# Interface changes in a minibinder against insulin-like growth factor-binding protein 7

The target was insulin-like growth factor-binding protein 7.

Target sequence: MSLSSAPVIVTAPGEVYNVSGSQVYLSCEAVGVPTPVLTWKKVLSGKKRMELLPGDRDNLAIQTRGGPEKHEVTGWVLISPLTREEEGSYECHATNAKGEASAVGAIYLVESSDDIIKKGNGQTQADKPLGKLEEPHTHTLREVA

Starting binder sequence: NLQNELIRFAQRIEKPFNKEIDRLEEELKKTKDKKEAKMLEMKIDMLEDMAEDMDKIFHEMLKIVQEIEENQ

Backbone model:
């Protein structure tokens, strides 16, 4: 017996800001029965076309986690080092036999680490894409609770 | 496996389309003659429509591959 459902994106990729040379990632989480397949695309600058990732980029990798028993899948686009070529919009696309769903995130280059400062995006705790990714910026000022 | 093979295949097909469209767009920027520009725009539109159709086919194929693997 199996209950089937079209994919739903439960965690969309957000907006990420960092400096040239840094390490960044986008993440996306989908649920569905059967467990969806995630694919990633980058919107080509000035065009309505999208490039299926990872393409031929040496600095970009795709990672996924999840399986049939879990009915959920999480995917990451991992970029190191960040260059102007990776700036832009990215689409996370989830597909199974019952349907499709997608969401769009983005990566922006900024000129200094001061411009990276926080977001107020209310993002979930950073997932564990590749174990220990080091933050590419220095300490942020924080107010002690 | 079969999903990964399909994705790699789609990437290989997509590249020459994107490359040719980029080439035509660069040529269009240099073109001043109205008739030549219109012809280039029509070629670009045709290739973009084909690329869009290929993307739809790719996603339908992913659904089929999922069904096949589910029946394992």
């Amino acid at each position: 017996m199996s209950l089937s459902s079209a994919p739903v994106i439960v965690t969309a990729p957000g907006e990420v800001y960092n400096v040239s040379g840094s390490q960044v990632y986008l993440s996306c989480e989908a649920v569905g029965v059967p467990t969806p397949v995630l694919t990633w695309k980058k919107v080509l600058s000035g065009k309505k076309r999208m490039e299926l990732l990872p393409g031929d980029r040496d600095n970009l990798a795709i990672q996924t986690r999840g399986g049939p028993e879990k009915h959920e899948v999480t995917g990451w686009v991992l970029i190191s080092p960040l260059t102007r070529e990776e700036e832009g919009s990215y689409e996370c696309h989830a597909t199974n036999a019952k349907g499709e769903a997608s969401a769009v995130g983005a990566i922006y280059l900024v000129e200094s680490s001061d411009d990276i400062i926080k977001k107020g995006n209310g993002q979930t705790q950073a997932d564990k894409p590749l174990g220990k990714l080091e933050e590419p910026h220095t300490h942020t000022l924080r107010e002690v609770a | 496996n079969l999903q990964n093979e399909l994705i790699r295949f789609a990437q290989r097909i997509e590249k020459p389309f994107n490359k040719e469209i980029d080439r035509l767009e660069e040529e269009l920027k240099k073109t001043k003659d109205k008739k030549e520009a219109k012809m280039l725009e029509m070629k670009i539109d045709m290739l973009e429509d084909m690329a869009e159709d290929m993307d739809k086919i790719f996603h339908e194929m992913l659904k089929i591959v999922q069904e096949i693997e589910e029946n394992q």

All structures and binding outcomes were computed, and none was measured.

## Trial 1: F58->I and K63->Q

F58->I with K63->Q was a predicted loss for binding. On the binder's second helix, F58 had rested against target L52, while K63 had lain across target T95, A97 and G99 and formed a salt bridge with E100. The variant could not be placed reliably, so any cost of losing the ring or the charge remained an inference.

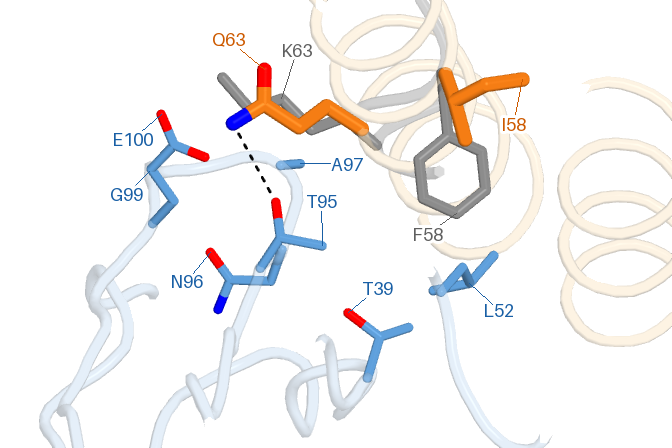
K63->Q and F58->I near target L52, T95 and E100, with old side chains gray, new ones orange and target residues blue. In every panel, a dashed line is a polar contact in that particular model; the text follows the consensus of the predictions, so the two can differ.

## Trial 2: N18->W and E48->Q

With N18->W and E48->Q, predicted binding was greatly diminished. N18, on the binder's first helix, had touched target L44 and hydrogen-bonded to R49, and binder E48 had met target K48. Tryptophan may have been too bulky, although no dependable complex was available to show this.

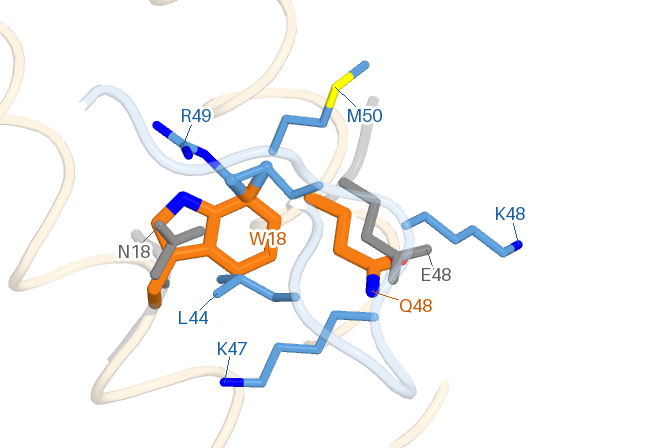
N18->W and E48->Q near target L44, K48 and R49.

## Trial 3: N18->L and F58->W

The computed binding outlook for N18->L with F58->W was negative. Leucine could not reproduce asparagine's side-chain hydrogen bond to target R49, and tryptophan enlarged the ring facing target L52. Either could have mattered, but the binder's position was uncertain.

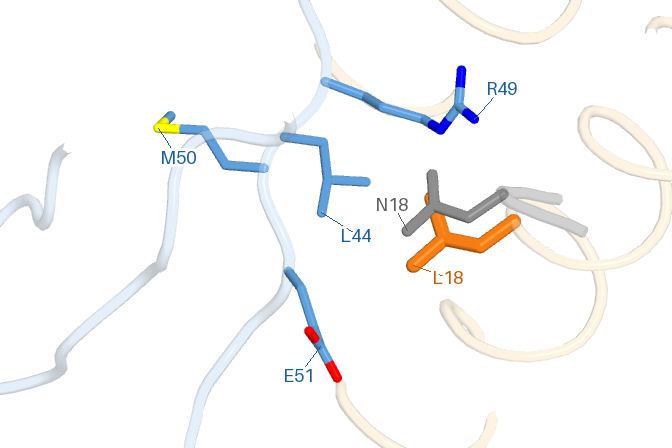
N18->L near target L44 and R49.

## Trial 4: E14->H, K15->Y and N18->R

E14->H, K15->Y and N18->R left the binder's modelled hold looser. Binder E14 had hydrogen-bonded to the target L52 backbone, and binder K15 had paired with target D56. The new contacts were unresolved, but tyrosine removed that charge pairing, and arginine may have repelled target R49.

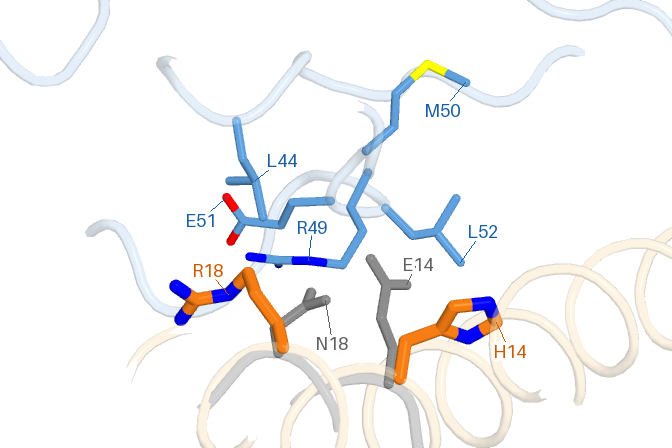
N18->R and E14->H, overlaid on the earlier design's pose, near target R49, E51 and L52.

## Trial 5: E48->W, K63->M and Q66->S

E48->W, K63->M and Q66->S amounted to a loss for predicted binding. They removed charges facing target K48 and E100, and shortened a side chain that had reached target P34, N96 and the T35 backbone. No trustworthy arrangement emerged to distinguish these effects.

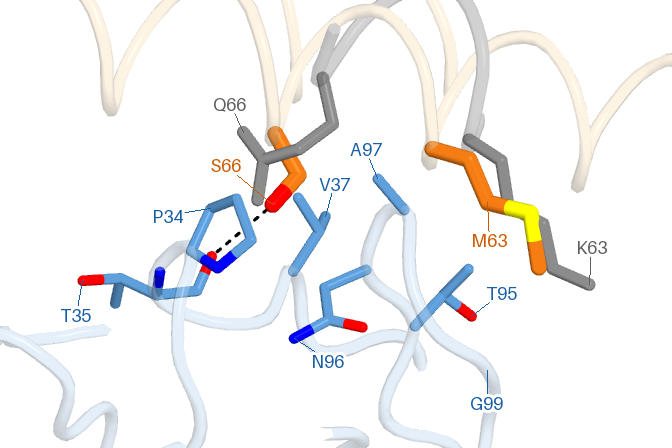
Q66->S and K63->M near target P34, T35, T95 and N96.

## Trial 6: E14->N, D55->E and K63->N

In the E14->N, D55->E and K63->N mutant, computed binding was diminished. Binder D55 and K63 had formed salt bridges with target K41 and E100, respectively. Lengthening the acid and removing the lysine plausibly disturbed both pairs, though the model gave no clear placement.

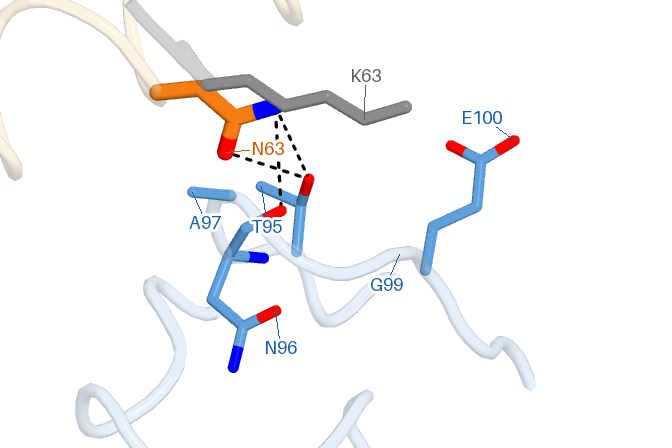
K63->N near target T95, A97 and E100.

## Trial 7: H59->Y and E70->Q

For H59->Y with E70->Q, the predicted outlook was about neutral. Tyrosine still lay against target H93, but lacked histidine's hydrogen bond to it and its contact with target E100. Glutamine touched target P34 as glutamate had. The starting sequence remained the best design so far.

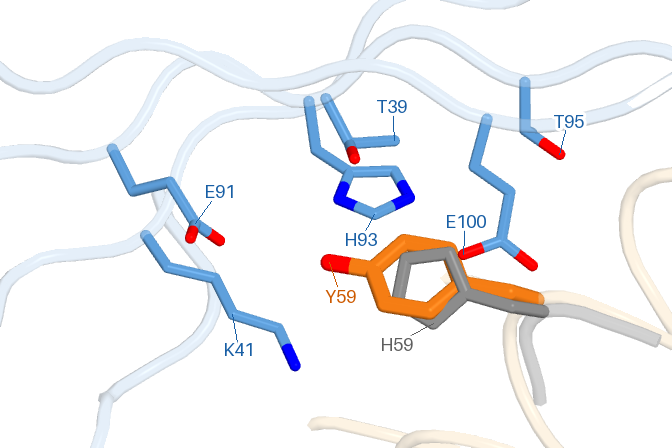
H59->Y near target H93, T95 and E100.

## Trial 8: E14->N and Q66->N

E14->N and Q66->N tightened the predicted hold, and both were carried forward. Binder N14 kept the hydrogen bond to the target L52 backbone, though it lost packing against E51 and L52. Binder N66 retained glutamine's contacts and added a hydrogen bond to the target A97 backbone, suggesting that the shorter amide fitted well between the T35 and A97 loops. Binder H59 also exchanged its hydrogen bond to target H93 for packing against K41. Neither change was tested alone.

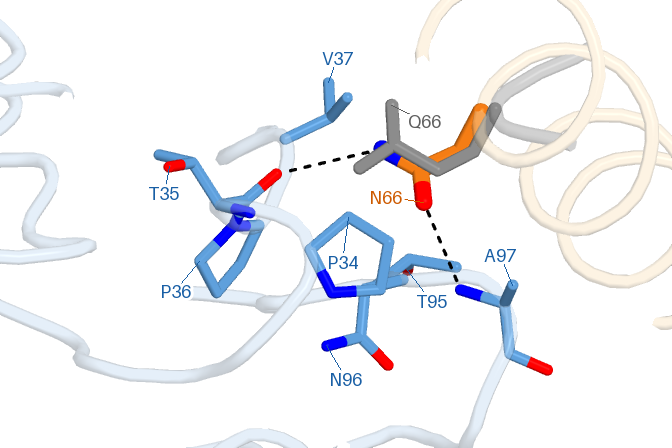
Q66->N near target P34, T35, N96 and A97.

## Trial 9: I7->M, F58->Q and E67->D

I7->M, F58->Q and E67->D were a large predicted loss for binding. Binder I7 and F58 had both touched target T39, the phenylalanine also covering L52, while binder E67 had met target A97. A polar glutamine probably suited the leucine patch poorly, but no reliable structure supported that reading.

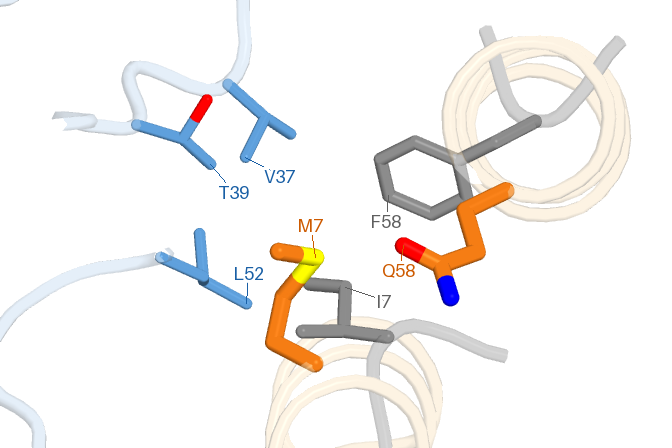
I7->M and F58->Q near target V37, T39 and L52.

## Trial 10: N4->L, E25->R and H59->T

With N4->L, E25->R and H59->T, modelled binding fell sharply. In the binder, N4 had made no steady contact, E25 had paired with target R49, and H59 had hydrogen-bonded to target K41 and T95. The variant's placement was uncertain, but charge repulsion and threonine's shorter reach were plausible causes.

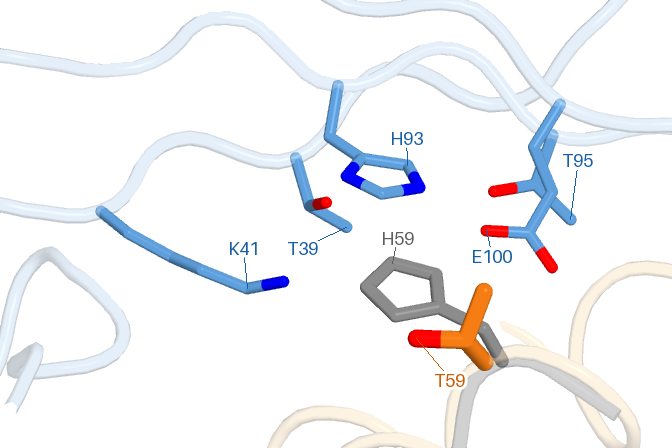
H59->T, overlaid on the earlier design's pose, near target K41, H93 and T95.

## Trial 11: I21->L and D55->V

The expected binding outlook for I21->L with D55->V was negative. Leucine preserved packing against target R49, whereas valine lost the salt bridge to target K41 and only grazed it. Binder H59 also lost several contacts, including its hydrogen bond to target T95. These losses apparently outweighed new packing elsewhere.

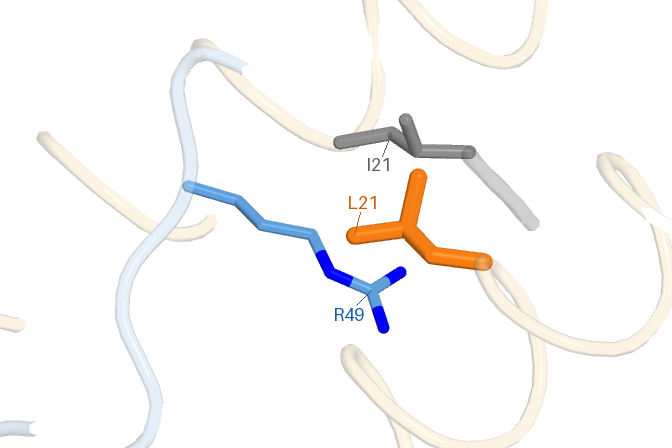
I21->L beside target R49.

## Trial 12: H59->Y and E70->Q

H59->Y and E70->Q, now added to the binder carrying N14 and N66, loosened the predicted hold. Q70 kept the contact with target P34, but binder Y59 lacked histidine's hydrogen bond to target T95, and binder N14 lost its bond to the target L52 backbone. The same pair had been neutral in trial 7, so its effect appeared to depend on the surrounding sequence.

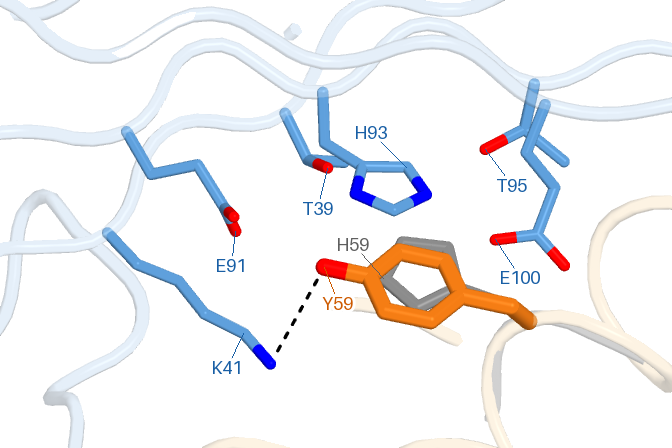
H59->Y near target K41, H93 and T95.

## Trial 13: Q11->L, N18->V and K63->F

Q11->L, N18->V and K63->F were a large loss for computed binding. The original residues had made hydrogen bonds to the target L53 backbone and R49, and a salt bridge to E100. Three nonpolar side chains could replace none of these, which may explain why no convincing complex was found.

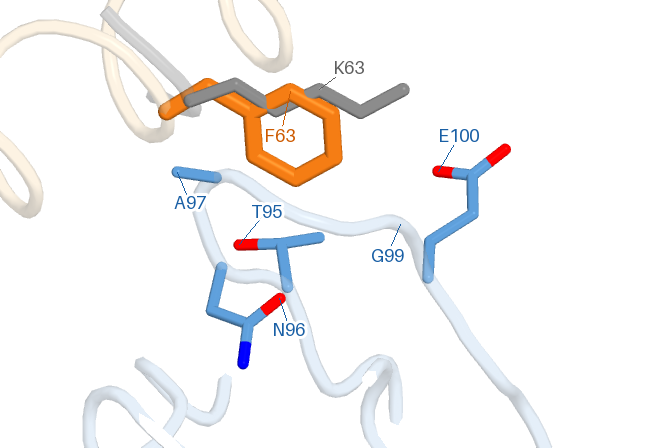
K63->F near target T95, N96 and E100.

## Trial 14: E25->Q and L62->A

In the E25->Q and L62->A mutant, predicted binding was greatly diminished. Glutamine gave up the salt bridge to target R49, while alanine still touched target T95 but offered less nonpolar surface. Binder H59 also lost packing against target K41 and E100. New contacts with target K47 and K48 apparently did not compensate.

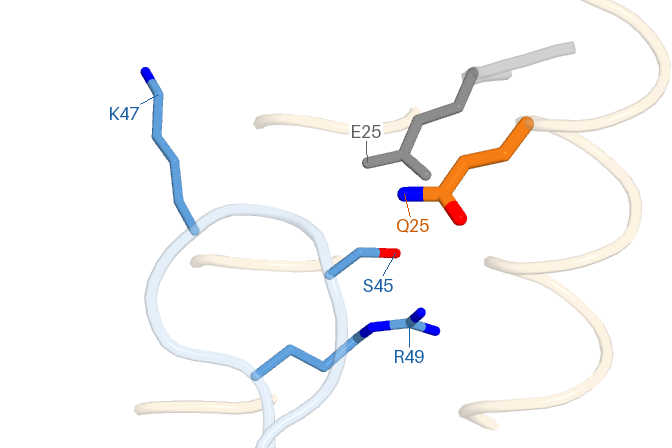
E25->Q near target S45, K47 and R49.

## Trial 15: E48->Y, K63->Y and N66->Y

The modelled outlook for E48->Y, K63->Y and N66->Y was strongly negative. Binder E48 had only brushed target R49, but binder K63 and N66 had supplied the salt bridge to target E100 and two backbone hydrogen bonds. Tyrosines probably crowded that polar region, although their contacts could not be established.

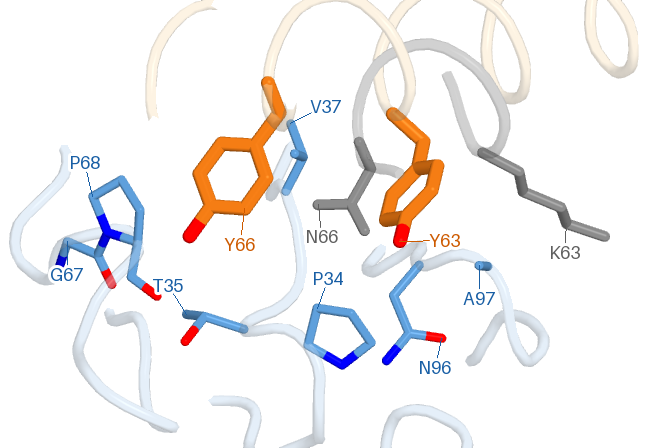
K63->Y and N66->Y near target P34, T35, N96 and A97.

## Trial 16: P16->G, E25->D and E70->Q

P16->G, E25->D and E70->Q left the predicted hold tighter than in the trial 8 design, and all three were kept. Aspartate preserved the salt bridge to target R49, and glutamine stayed against target P34. Binder position 16 made no steady contact before or after, but removing proline may have relaxed the first helix, where N14 gained packing against target E51 and L52. The individual contributions were not separated.

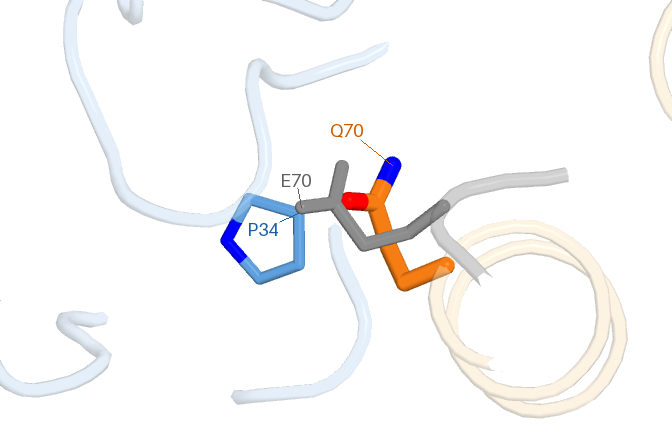
E70->Q beside target P34.

## Trial 17: Q11->L and I21->L

Q11->L with I21->L was a predicted gain over the best design so far, and both were retained. Binder L11 traded a hydrogen bond to the target L53 backbone for packing against P54, while still touching L52, a nonpolar pair well suited to leucine. Binder L21 stayed against target R49, which gained a salt bridge from binder E48 and lost one from binder D22. Both changes had appeared in poorer variants, suggesting that their companions, or the earlier background, caused those losses.

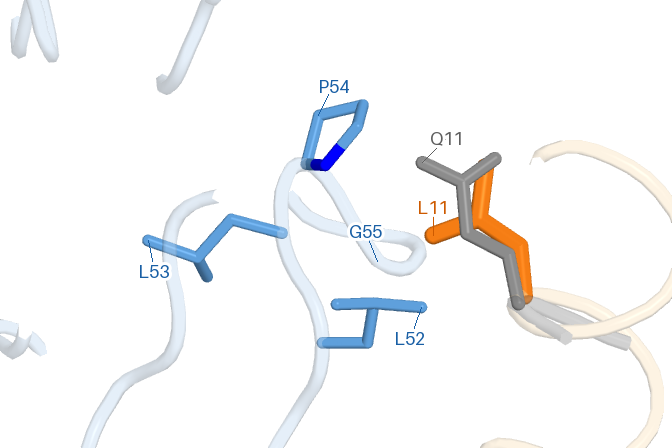
Q11->L near target L52, L53 and P54.

## The final design and what the predictions favored

The best design overall combined Q11->L, E14->N, P16->G, I21->L, E25->D, Q66->N and E70->Q. Its interface was confidently modelled, and its predicted binding was far better than at the start.

Final binder sequence: NLQNELIRFALRINKGFNKELDRLDEELKKTKDKKEAKMLEMKIDMLEDMAEDMDKIFHEMLKIVNEIEQNQ

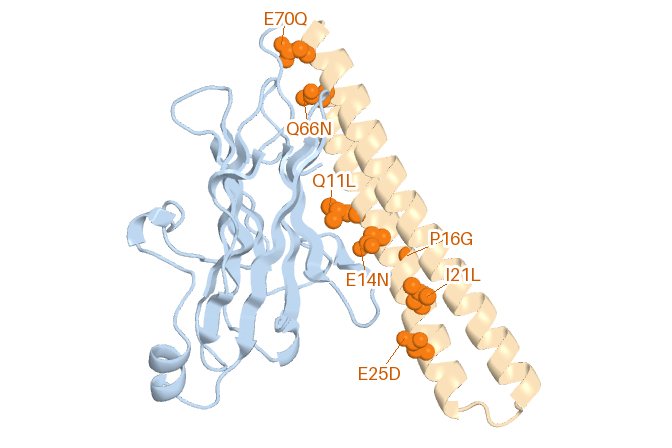
The final complex, with the target pale blue, the binder pale orange and side chains that differ from the start as orange spheres.

On the binder's first helix, the predictions favored leucine at 11 against target L52 and P54, and small amides at 14 and 18 bonding to the target backbone around M50 and L52. Target R49 was best met by an aliphatic side chain at binder position 21 and an acid at 25.

On the second helix, they favored aspartate at 55 for target K41, phenylalanine at 58 over target T39 and L52, and histidine at 59 bonding to target H93 and T95. Further along, they favored leucine at 62 against target T95, lysine at 63 for target E100, and asparagine at 66 beside target P34 and A97.

Every variant that replaced binder N18, D55, F58 or K63 was predicted to bind less well, as was every one without an acid at 25. Because changes always came in groups, these preferences remained inferences, but they argued against removing paired charges or putting bulky or nonpolar side chains at binder positions 18, 63 and 66.